A 66-residue minibinder for a Burkholderiales oxidoreductase molybdopterin-binding domain protein

The starting design lay with its first strand along a strand of the target, a Burkholderiales oxidoreductase molybdopterin-binding domain-containing protein. All structures and outcomes here were computed from predictions of the interface, not measured.

Target sequence: MRALLFLLCCWVGAAQAADPVLLQIGGMVHNRLTLTGKDLQALPQKDYTEKRSVIVDGREVVQAVTMRGVPLRALLDRAGLASDRHSVRRAFVLLTAHDGYQTIFSWGELYNTRLGDDVLVLLRHGEDDLLARDGLPSLRALQDVRPGPRHVRWLTSVEVVLAPSR

Starting binder: MIIRITGRTAVLRNDDGSPISAAEARRELRQALRGLGLDLEPELVVAERFSPHDPVFTFRLRDPAR

In silico complex, binder last:
């Protein structure tokens, strides 16, 4: 018998490995997304730099800390919002963390303000990355006046929702 | 973020209201010490959470284990 039949039998067992899903994009979208860490890392990413103040015995040193992530807008563009031009003004996204923490962004914030430019799904913050898995992937609204309330640690899902019409 | 180091004690405060874990705070402090050229290992002493927007962490700075 030929070695080809032997290779086919061995090949059946090799296709088992899959990376864990880290993020799902769903709701009113054309294409539901189910994203692994590798899927996220393959997307175009944006750097953002924040400052850290270190005071050593009364003397201040300012250090830069770099973040890197995928714009939430880019993820929504890949999923494709499933609303017409008229109803899209009533769209928002519901973000959910692994522990159930939730916040929202309106379509207007994401697509019709500069705030949306720096709503990032972070894959790296300083020396932390997805391998460390401490709060990542996270979502940060880096241009919010107070970024903390919309900082979502261990983001697990983004759901596109249409607010009810009257 | 503000880090205050007095002797071998560091107090880390996140002033932008972002939630941060003790583990993240420790890593941030380790990176800050490295940026100052200090080879010290932070050990968490206390974590204070008066609100989700203002966590405070106190670390002891020890010589690294060898």
């Amino acid at each position: 018998m030929r070695a080809l039949l032997f290779l086919l039998c061995c090949w059946v067992g090799a296709a088992q490995a899959a990376d864990p899903v880290l993020l799902q994009i769903g709701g009113m979208v054309h294409n539901r997304l189910t994203l692994t860490g590798k899927d996220l890392q393959a997307l175009p990413q944006k750097d953002y730099t924040e400052k850290r103040s270190v005071i050593v015995d009364g003397r201040e040193v300012v250090q830069a800390v770099t973040m890197r992530g995928v714009p939430l807008r880019a993820l929504l563009d890949r999923a494709g919002l499933a609303s017409d031009r008229h109803s899209v003004r009533r769209a928002f996204v519901l973000l959910t963390a692994h522990d159930g923490y939730q916040t929202i962004f309106s379509w207007g914030e994401l697509y019709n303000t500069r705030l949306g430019d720096d709503v990032l799904v972070l894959l790296r913050h300083g020396e932390d990355d997805l391998l460390a898995r401490d709060g990542l992937p996270s979502l940060r609204a880096l241009q919010d006046v107070r970024p903390g309330p919309r900082h979502v640690r261990w983001l697990t899902s983004v759901e596109v929702v249409l607010a009810p019409s009257r | 973020m503000i880090i205050r180091i007095t002797g071998r004690t560091a107090v880390l405060r996140n002033d932008d209201g972002s939630p941060i874990s003790a583990a993240e705070a420790r890593r941030e402090l380790r990176q800050a010490l490295r940026g100052l050229g200090l080879d010290l290992e932070p050990e968490l002493v206390v974590a204070e959470r008066f609100s989700p927007h203002d966590p405070v962490f106190t670390f002891r700075l020890r010589d690294p284990a060898r």

Binder Met1, Ile3 and Ile5 made backbone hydrogen bonds with target Ser53, Ile55 and Asp57. The binder loop around Asp16 and Ser18 reached target Gly148 and His151, and the first helix formed salt bridges with target Arg52, Glu127, Asp128, Asp134 and Arg153. Each step changed binder residues in the parent, the best design up to that point.

Predicted affinity for the Ser18→Tyr + Leu36→Tyr variant stayed about the same. Position 18 traded a hydrogen bond to target His151 for packing against Gly148 and Arg153, while Tyr36 touched target Val56 as well as Val61. The extra aromatic surface brought no clear gain, and the starting design remained the parent.

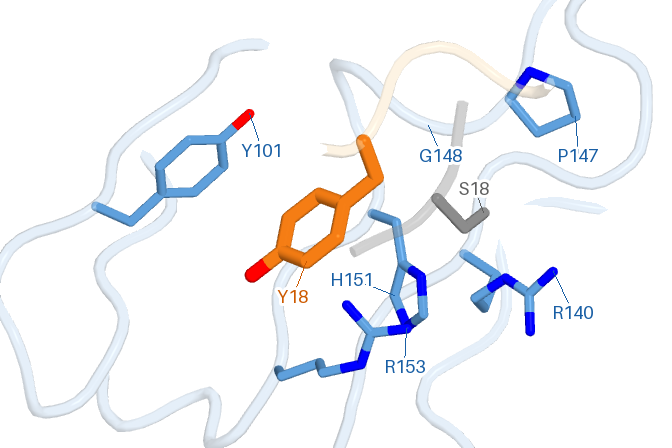
Ser18→Tyr near target Gly148, His151 and Arg153, with the old side chain gray, the new one orange and target residues blue. Here and below, any dashes link polar atoms that lie close in one sampled model; the text counts only contacts that most of the models share.

Ile3→Ala + Ser18→Val was likely very detrimental to binding, relative to the parent. Ala3 lost the contact with target Arg52 and the backbone bond to Ser53, and Val18 rested against target Gly148 and His151 without serine's hydrogen bond. Either the looser strand or the less polar loop could have been responsible.

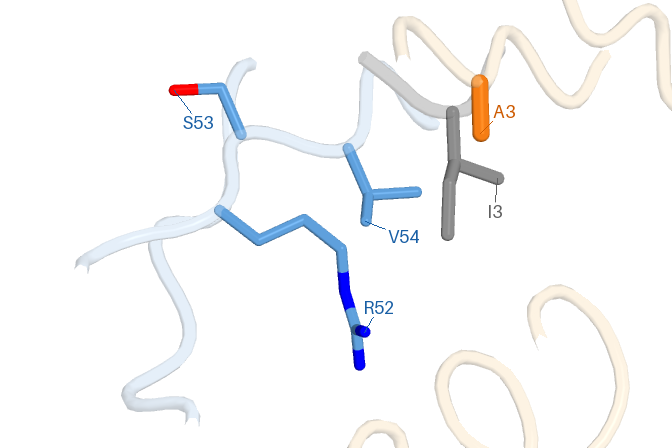
Ile3→Ala beside target Arg52, Ser53 and Val54.

Asp16→Phe + Ala32→Phe was likely a major setback. Phe16 gave up a salt bridge to target Arg140 and a backbone bond to Gly148, and hardly met the target. Phe32, in the helix, reached target Val54 and Val56, but the binder shifted and Ile3 lost part of its strand pairing. The ring may have been too bulky there.

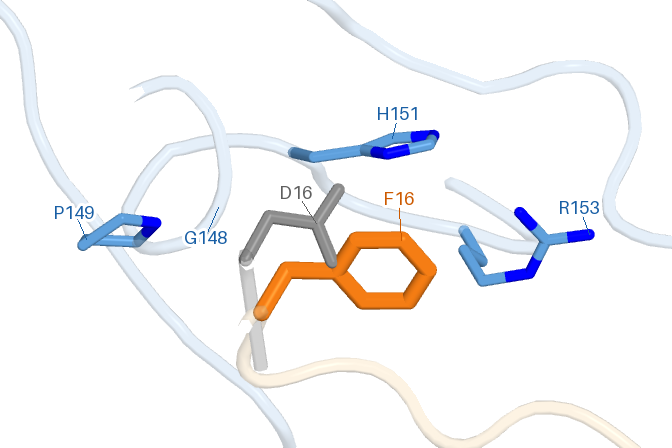
Asp16→Phe near target Gly148, Pro149 and His151, with the old binder laid onto the new pose.

The Glu28→Lys + Gly35→Ala mutant was predicted to be affinity-neutral. Reversing the charge at helix position 28 removed its salt bridge to target Arg52, and Ala35 only grazed target Gln63, as glycine had. Binder Arg27 and Arg34 also lost salt bridges while Asp54 gained one, suggesting that these charge pairs were fairly interchangeable.

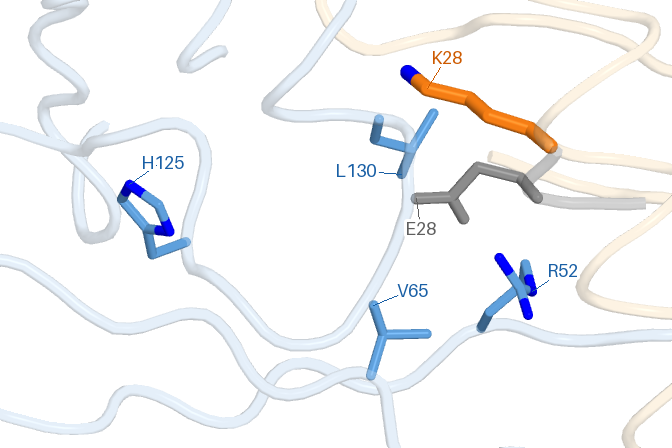
Glu28→Lys near target Arg52, Val65 and His125.

Upon Ser18→Gln + Gln31→Phe + Pro55→Gln, the complex was predicted to form more readily. In a shifted pose, Gln18 left target His151, hydrogen-bonded to Asp99 and the Arg153 backbone, and lay against Tyr101. Glutamine's length and an amide that both donates and accepts hydrogen bonds probably suited this polar site. Phe31 exchanged contact with target Glu127 for a partly hydrophobic patch of Val65, Asp128 and Leu131. Position 55 made no steady contact before or after, and binder Asp16 now paired with target Arg146. The credit could not be divided, and all three changes entered the new parent.

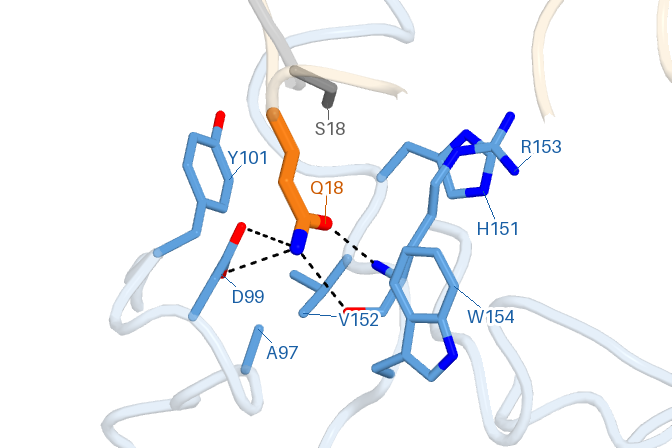
Ser18→Gln among target Asp99, Tyr101 and Arg153, with the old binder laid onto the new pose.

With Gln18→Val + Ile20→Leu + Phe31→Arg, the binder was expected to bind much less strongly. Val18, with no polar group, kept only a contact with target Gly148, and Leu20 lost isoleucine's packing on target Arg153. Arg31 formed a salt bridge with target Asp128, which apparently could not make up for the lost packing and hydrogen bonds.

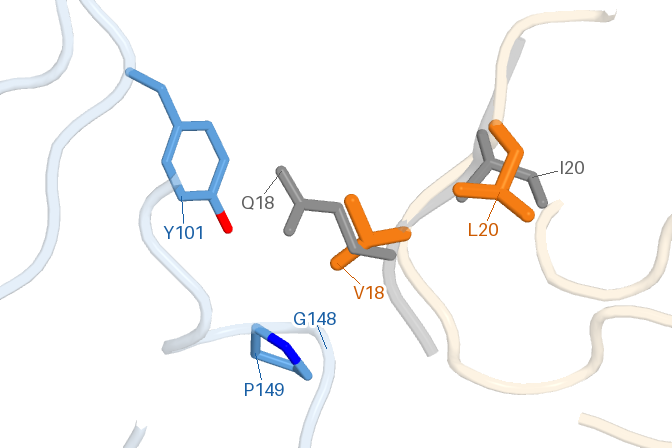
Gln18→Val and Ile20→Leu near target Tyr101, Gly148 and Pro149, with the old binder laid onto the new pose.

Predicted affinity for the Gln18→Lys + Glu24→Ile + Arg34→Asn variant fell sharply. Lys18 paired with target Asp99 and still touched Tyr101, but lost the bond to the Arg153 backbone, perhaps because an amine cannot stand in for both halves of an amide. Helix position 24 remained marginal, and Asn34 dropped the salt bridge to target Asp128.

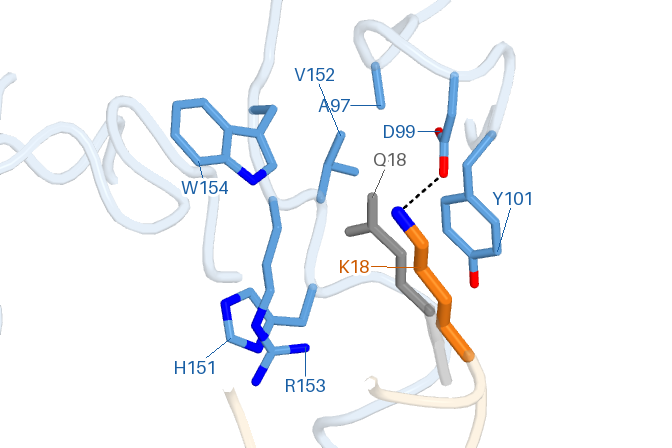
Gln18→Lys among target Asp99, Tyr101 and Arg153.

Gln18→Ser + Phe31→Met + Leu36→Tyr was likely to harm binding severely. Ser18 bonded to target Arg153 but no longer reached Asp99, and Met31 merely brushed the surface around target Val65. Tyr36 kept leucine's contacts and had been tolerated in the first step, which pointed tentatively to positions 18 and 31.

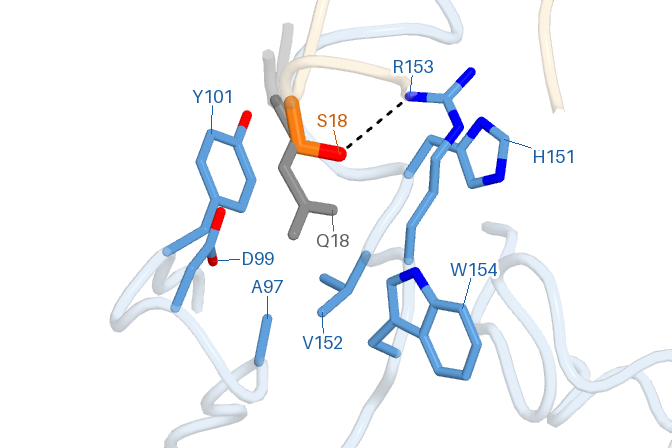
Gln18→Ser among target Asp99, Tyr101 and Arg153.

Ile5→Tyr + Ile20→Tyr + Ala32→Glu was likely a large step backward. Tyr20 added a hydrogen bond to target Arg153, and Glu32 replaced a backbone bond to target Gln63 with a salt bridge to Arg52. However, the pose moved: Tyr5 lay on target Val54 and Val56 without its backbone bonds, and binder Ile3 came unpaired too. Losing the strand pairing probably outweighed the new contacts.

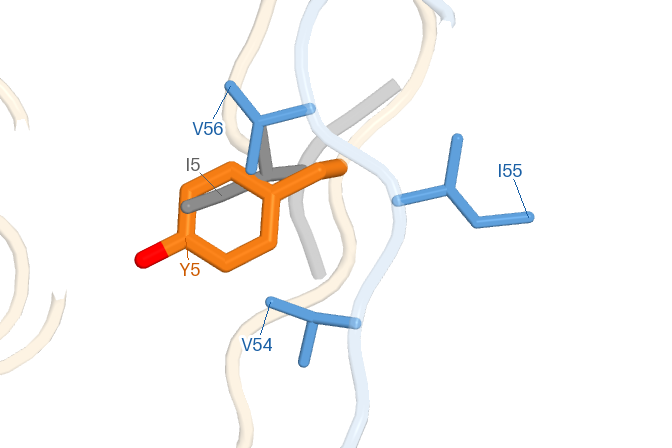
Ile5→Tyr beside target Val54, Ile55 and Val56, with the old binder laid onto the new pose.

The prediction classed Ile3→Gly + Glu28→Phe + Gly35→Gln as strongly affinity-reducing. No reliable bound arrangement emerged, so there were no new contacts to interpret. Glycine removed the side chain that had covered target Val54 and tends to destabilize strands, while Phe28 could not keep the salt bridge to target Arg52.

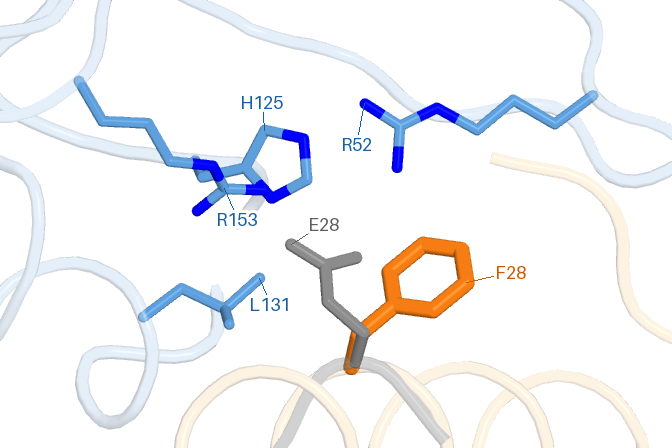
Glu28→Phe near target Arg52, His125 and Arg153, with the variant laid onto the earlier design's pose.

After Asp16→Thr + Arg27→Lys, the modelled complex formed less readily. Thr16 lost the salt bridge to target Arg146, instead touching Gly148 and hydrogen-bonding to Arg153. Lys27 kept the helix's positive charge but not its salt bridge to target Asp134, possibly because it lacked arginine's reach and broad guanidinium group.

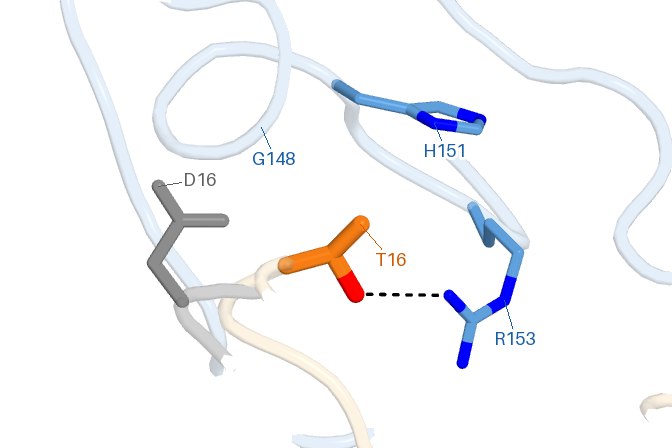
Asp16→Thr near target Gly148, His151 and Arg153, with the old binder laid onto the new pose.

The binder carrying Asp16→Ser + Phe31→Leu + Gly35→Thr was predicted to bind less strongly. Ser16 touched only target Gly148, and Leu31 made no lasting contact where the ring had met target Val65 and Leu131, suggesting that hydrophobicity alone was not enough there. Thr35 gained some packing on target Gln63.

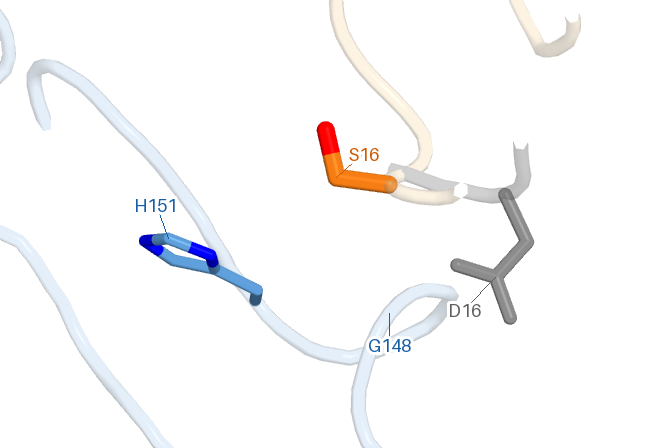
Asp16→Ser near target Gly148 and His151, with the old binder laid onto the new pose.

Computed affinity for the Gly7→Asn + Arg34→Tyr + Leu36→Arg variant dropped steeply. Asn7 lost the loop's backbone bond to target Asp57, and Tyr34 leaned on target Asp128 without a salt bridge. Arg36 still touched target Val56 and Val61, but put a charge against two nonpolar side chains, a plausible cost.

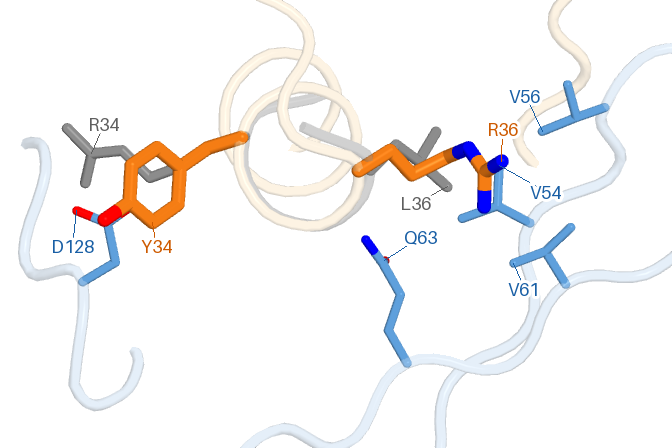
Leu36→Arg and Arg34→Tyr near target Val56, Val61 and Asp128.

Gln18→Val + Phe31→Arg + Gly35→Gln was likely highly unfavorable for binding. Arg31 engaged target His125 and Asp128, and Gln35 bonded to target Arg52 and the Ala64 backbone. Yet Val18 again lost glutamine's hydrogen bonds, and binder Asp16 left target Arg146. New polar contacts on the helix did not seem to replace what Gln18 and Phe31 had supplied.

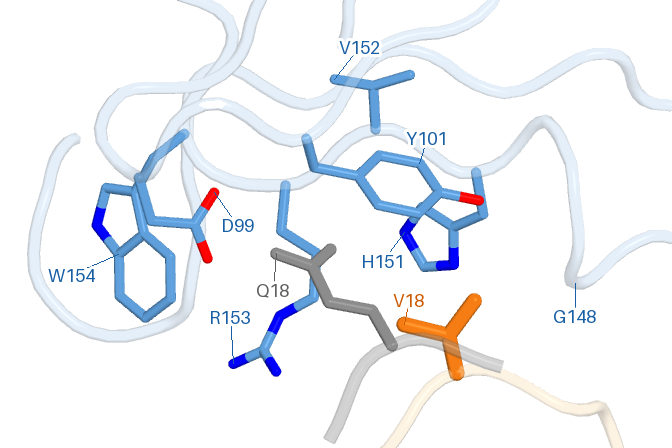
Gln18→Val among target Asp99, His151 and Arg153.

Asp16→Arg + Ile20→Val + Arg34→His was likely a wash. Arg16 left target Arg146 and hydrogen-bonded to His151, despite the like charge of Arg153 nearby. Val20 barely reached target Arg153, and His34 lost the salt bridge to target Asp128. Neither a negative charge at 16 nor the bridge from 34 therefore looked essential, and the parent was kept.

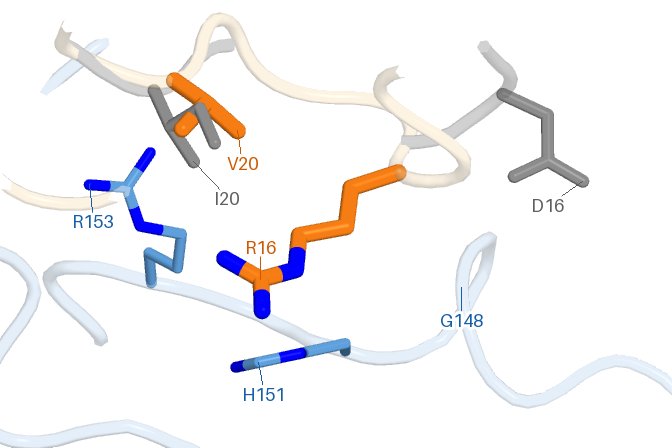
Asp16→Arg and Ile20→Val near target Gly148, His151 and Arg153, with the old binder laid onto the new pose.

The Glu28→Leu + Leu36→Arg mutant came out as strongly affinity-reducing in the prediction. Leu28 gave up the salt bridge to target Arg52, and Arg36 kept target Val56 but lost Val61. Since that bridge had been lost before without harm, the charge beside the valines was the likelier cause, though a nonpolar residue at 28 may also have contributed.

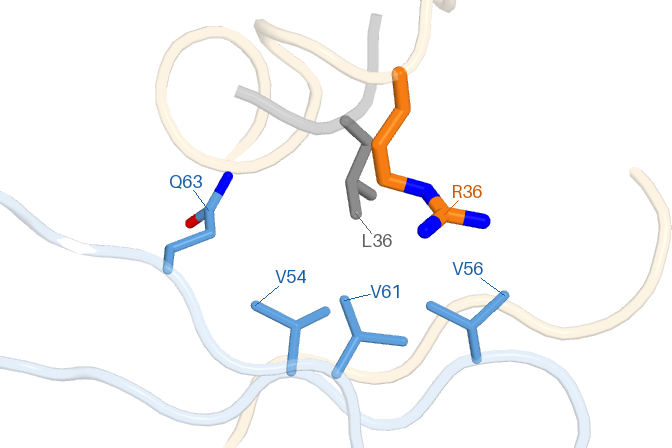
Leu36→Arg near target Val54, Val56 and Val61.

Upon Ile5→Asp + Phe31→Ile + Arg34→Lys, the complex was expected to form far less readily. The binder found no dependable pose, so contacts could not explain the result. Aspartate is a poor strand former and would have sat near target Asp57, which may have disrupted the pairing; the ring at 31 was also gone.

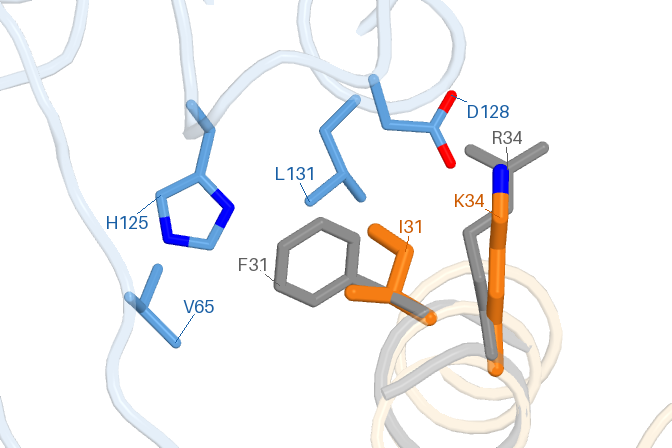
Phe31→Ile and Arg34→Lys near target Val65, Asp128 and Leu131, with the variant laid onto the earlier design's pose.

With Ile5→Ala + Asp16→Leu + Glu24→Met, the binder was predicted to hold the target less strongly. Ala5 preserved the backbone bonds to target Ile55 and Asp57, and Met24 gained packing on target Asp134, Arg153 and Trp154. Leu16 touched target Arg146 without a salt bridge, so the loss may have come from a nonpolar loop residue or from the smaller strand side chain.

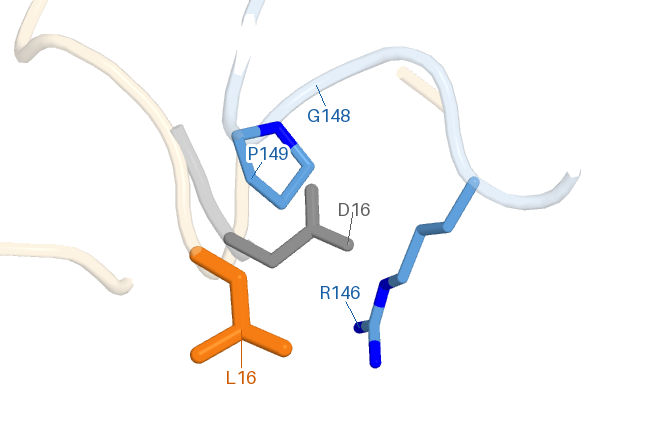
Asp16→Leu near target Arg146, Gly148 and Pro149.

Predicted affinity for the Asp16→Glu + Pro19→Gln variant went up. One methylene longer than aspartate, Glu16 left target Arg146 and Pro149 to pack on Gly148, hydrogen-bond to His151 and form a salt bridge with Arg153. Gln19 only brushed target Asp99 and Trp154, although removing proline may have freed the loop. Both changes were kept.

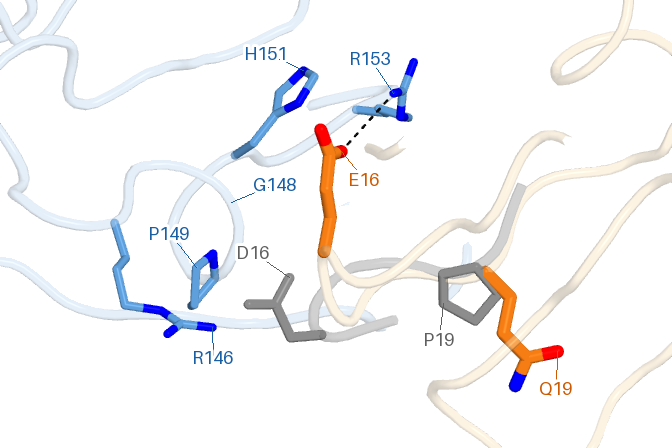
Asp16→Glu and Pro19→Gln near target Arg146, His151 and Arg153.

That variant was the best overall, carrying Asp16→Glu + Ser18→Gln + Pro19→Gln + Gln31→Phe + Pro55→Gln. It was predicted to bind far better than the starting design, with a confidently modelled interface.

Final binder: MIIRITGRTAVLRNDEGQQISAAEARRELRFALRGLGLDLEPELVVAERFSPHDQVFTFRLRDPAR

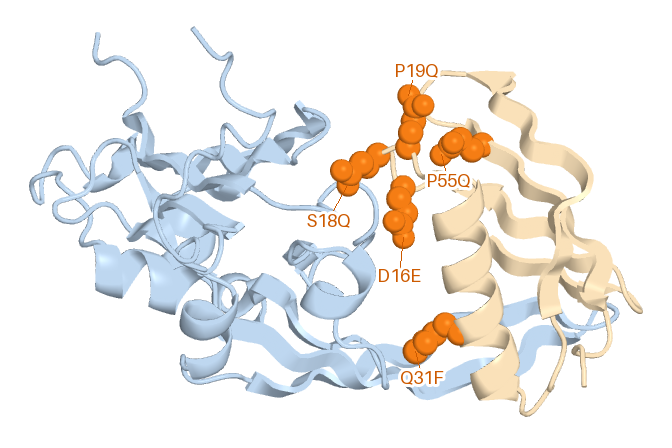
The final complex, with the target pale blue, the binder pale orange and the side chains that differ from the start as orange spheres.

The predictions favored a binder whose first strand paired with target Ile55 and Asp57, with Ile3 and Ile5 covering target Val54 and Val56 and Gly7 following the strand. In the loop they favored long polar side chains: Gln18 linking target Asp99 to the Arg153 backbone, and Glu16 reaching target His151 and Arg153. On the helix they favored Phe31 against target Val65 and its neighbors, Arg27 paired with target Asp134, a small residue at 32, and an uncharged, largely hydrophobic one at 36 over target Val56 and Val61. The salt bridges from binder positions 28 and 34 appeared dispensable.

The predictions disfavored designs that replaced the strand isoleucines, put nonpolar residues at 16 or 28, gave up Gln18 or Phe31, or placed arginine at 36. Because changes always came in groups, these preferences are inferences from the pattern across steps.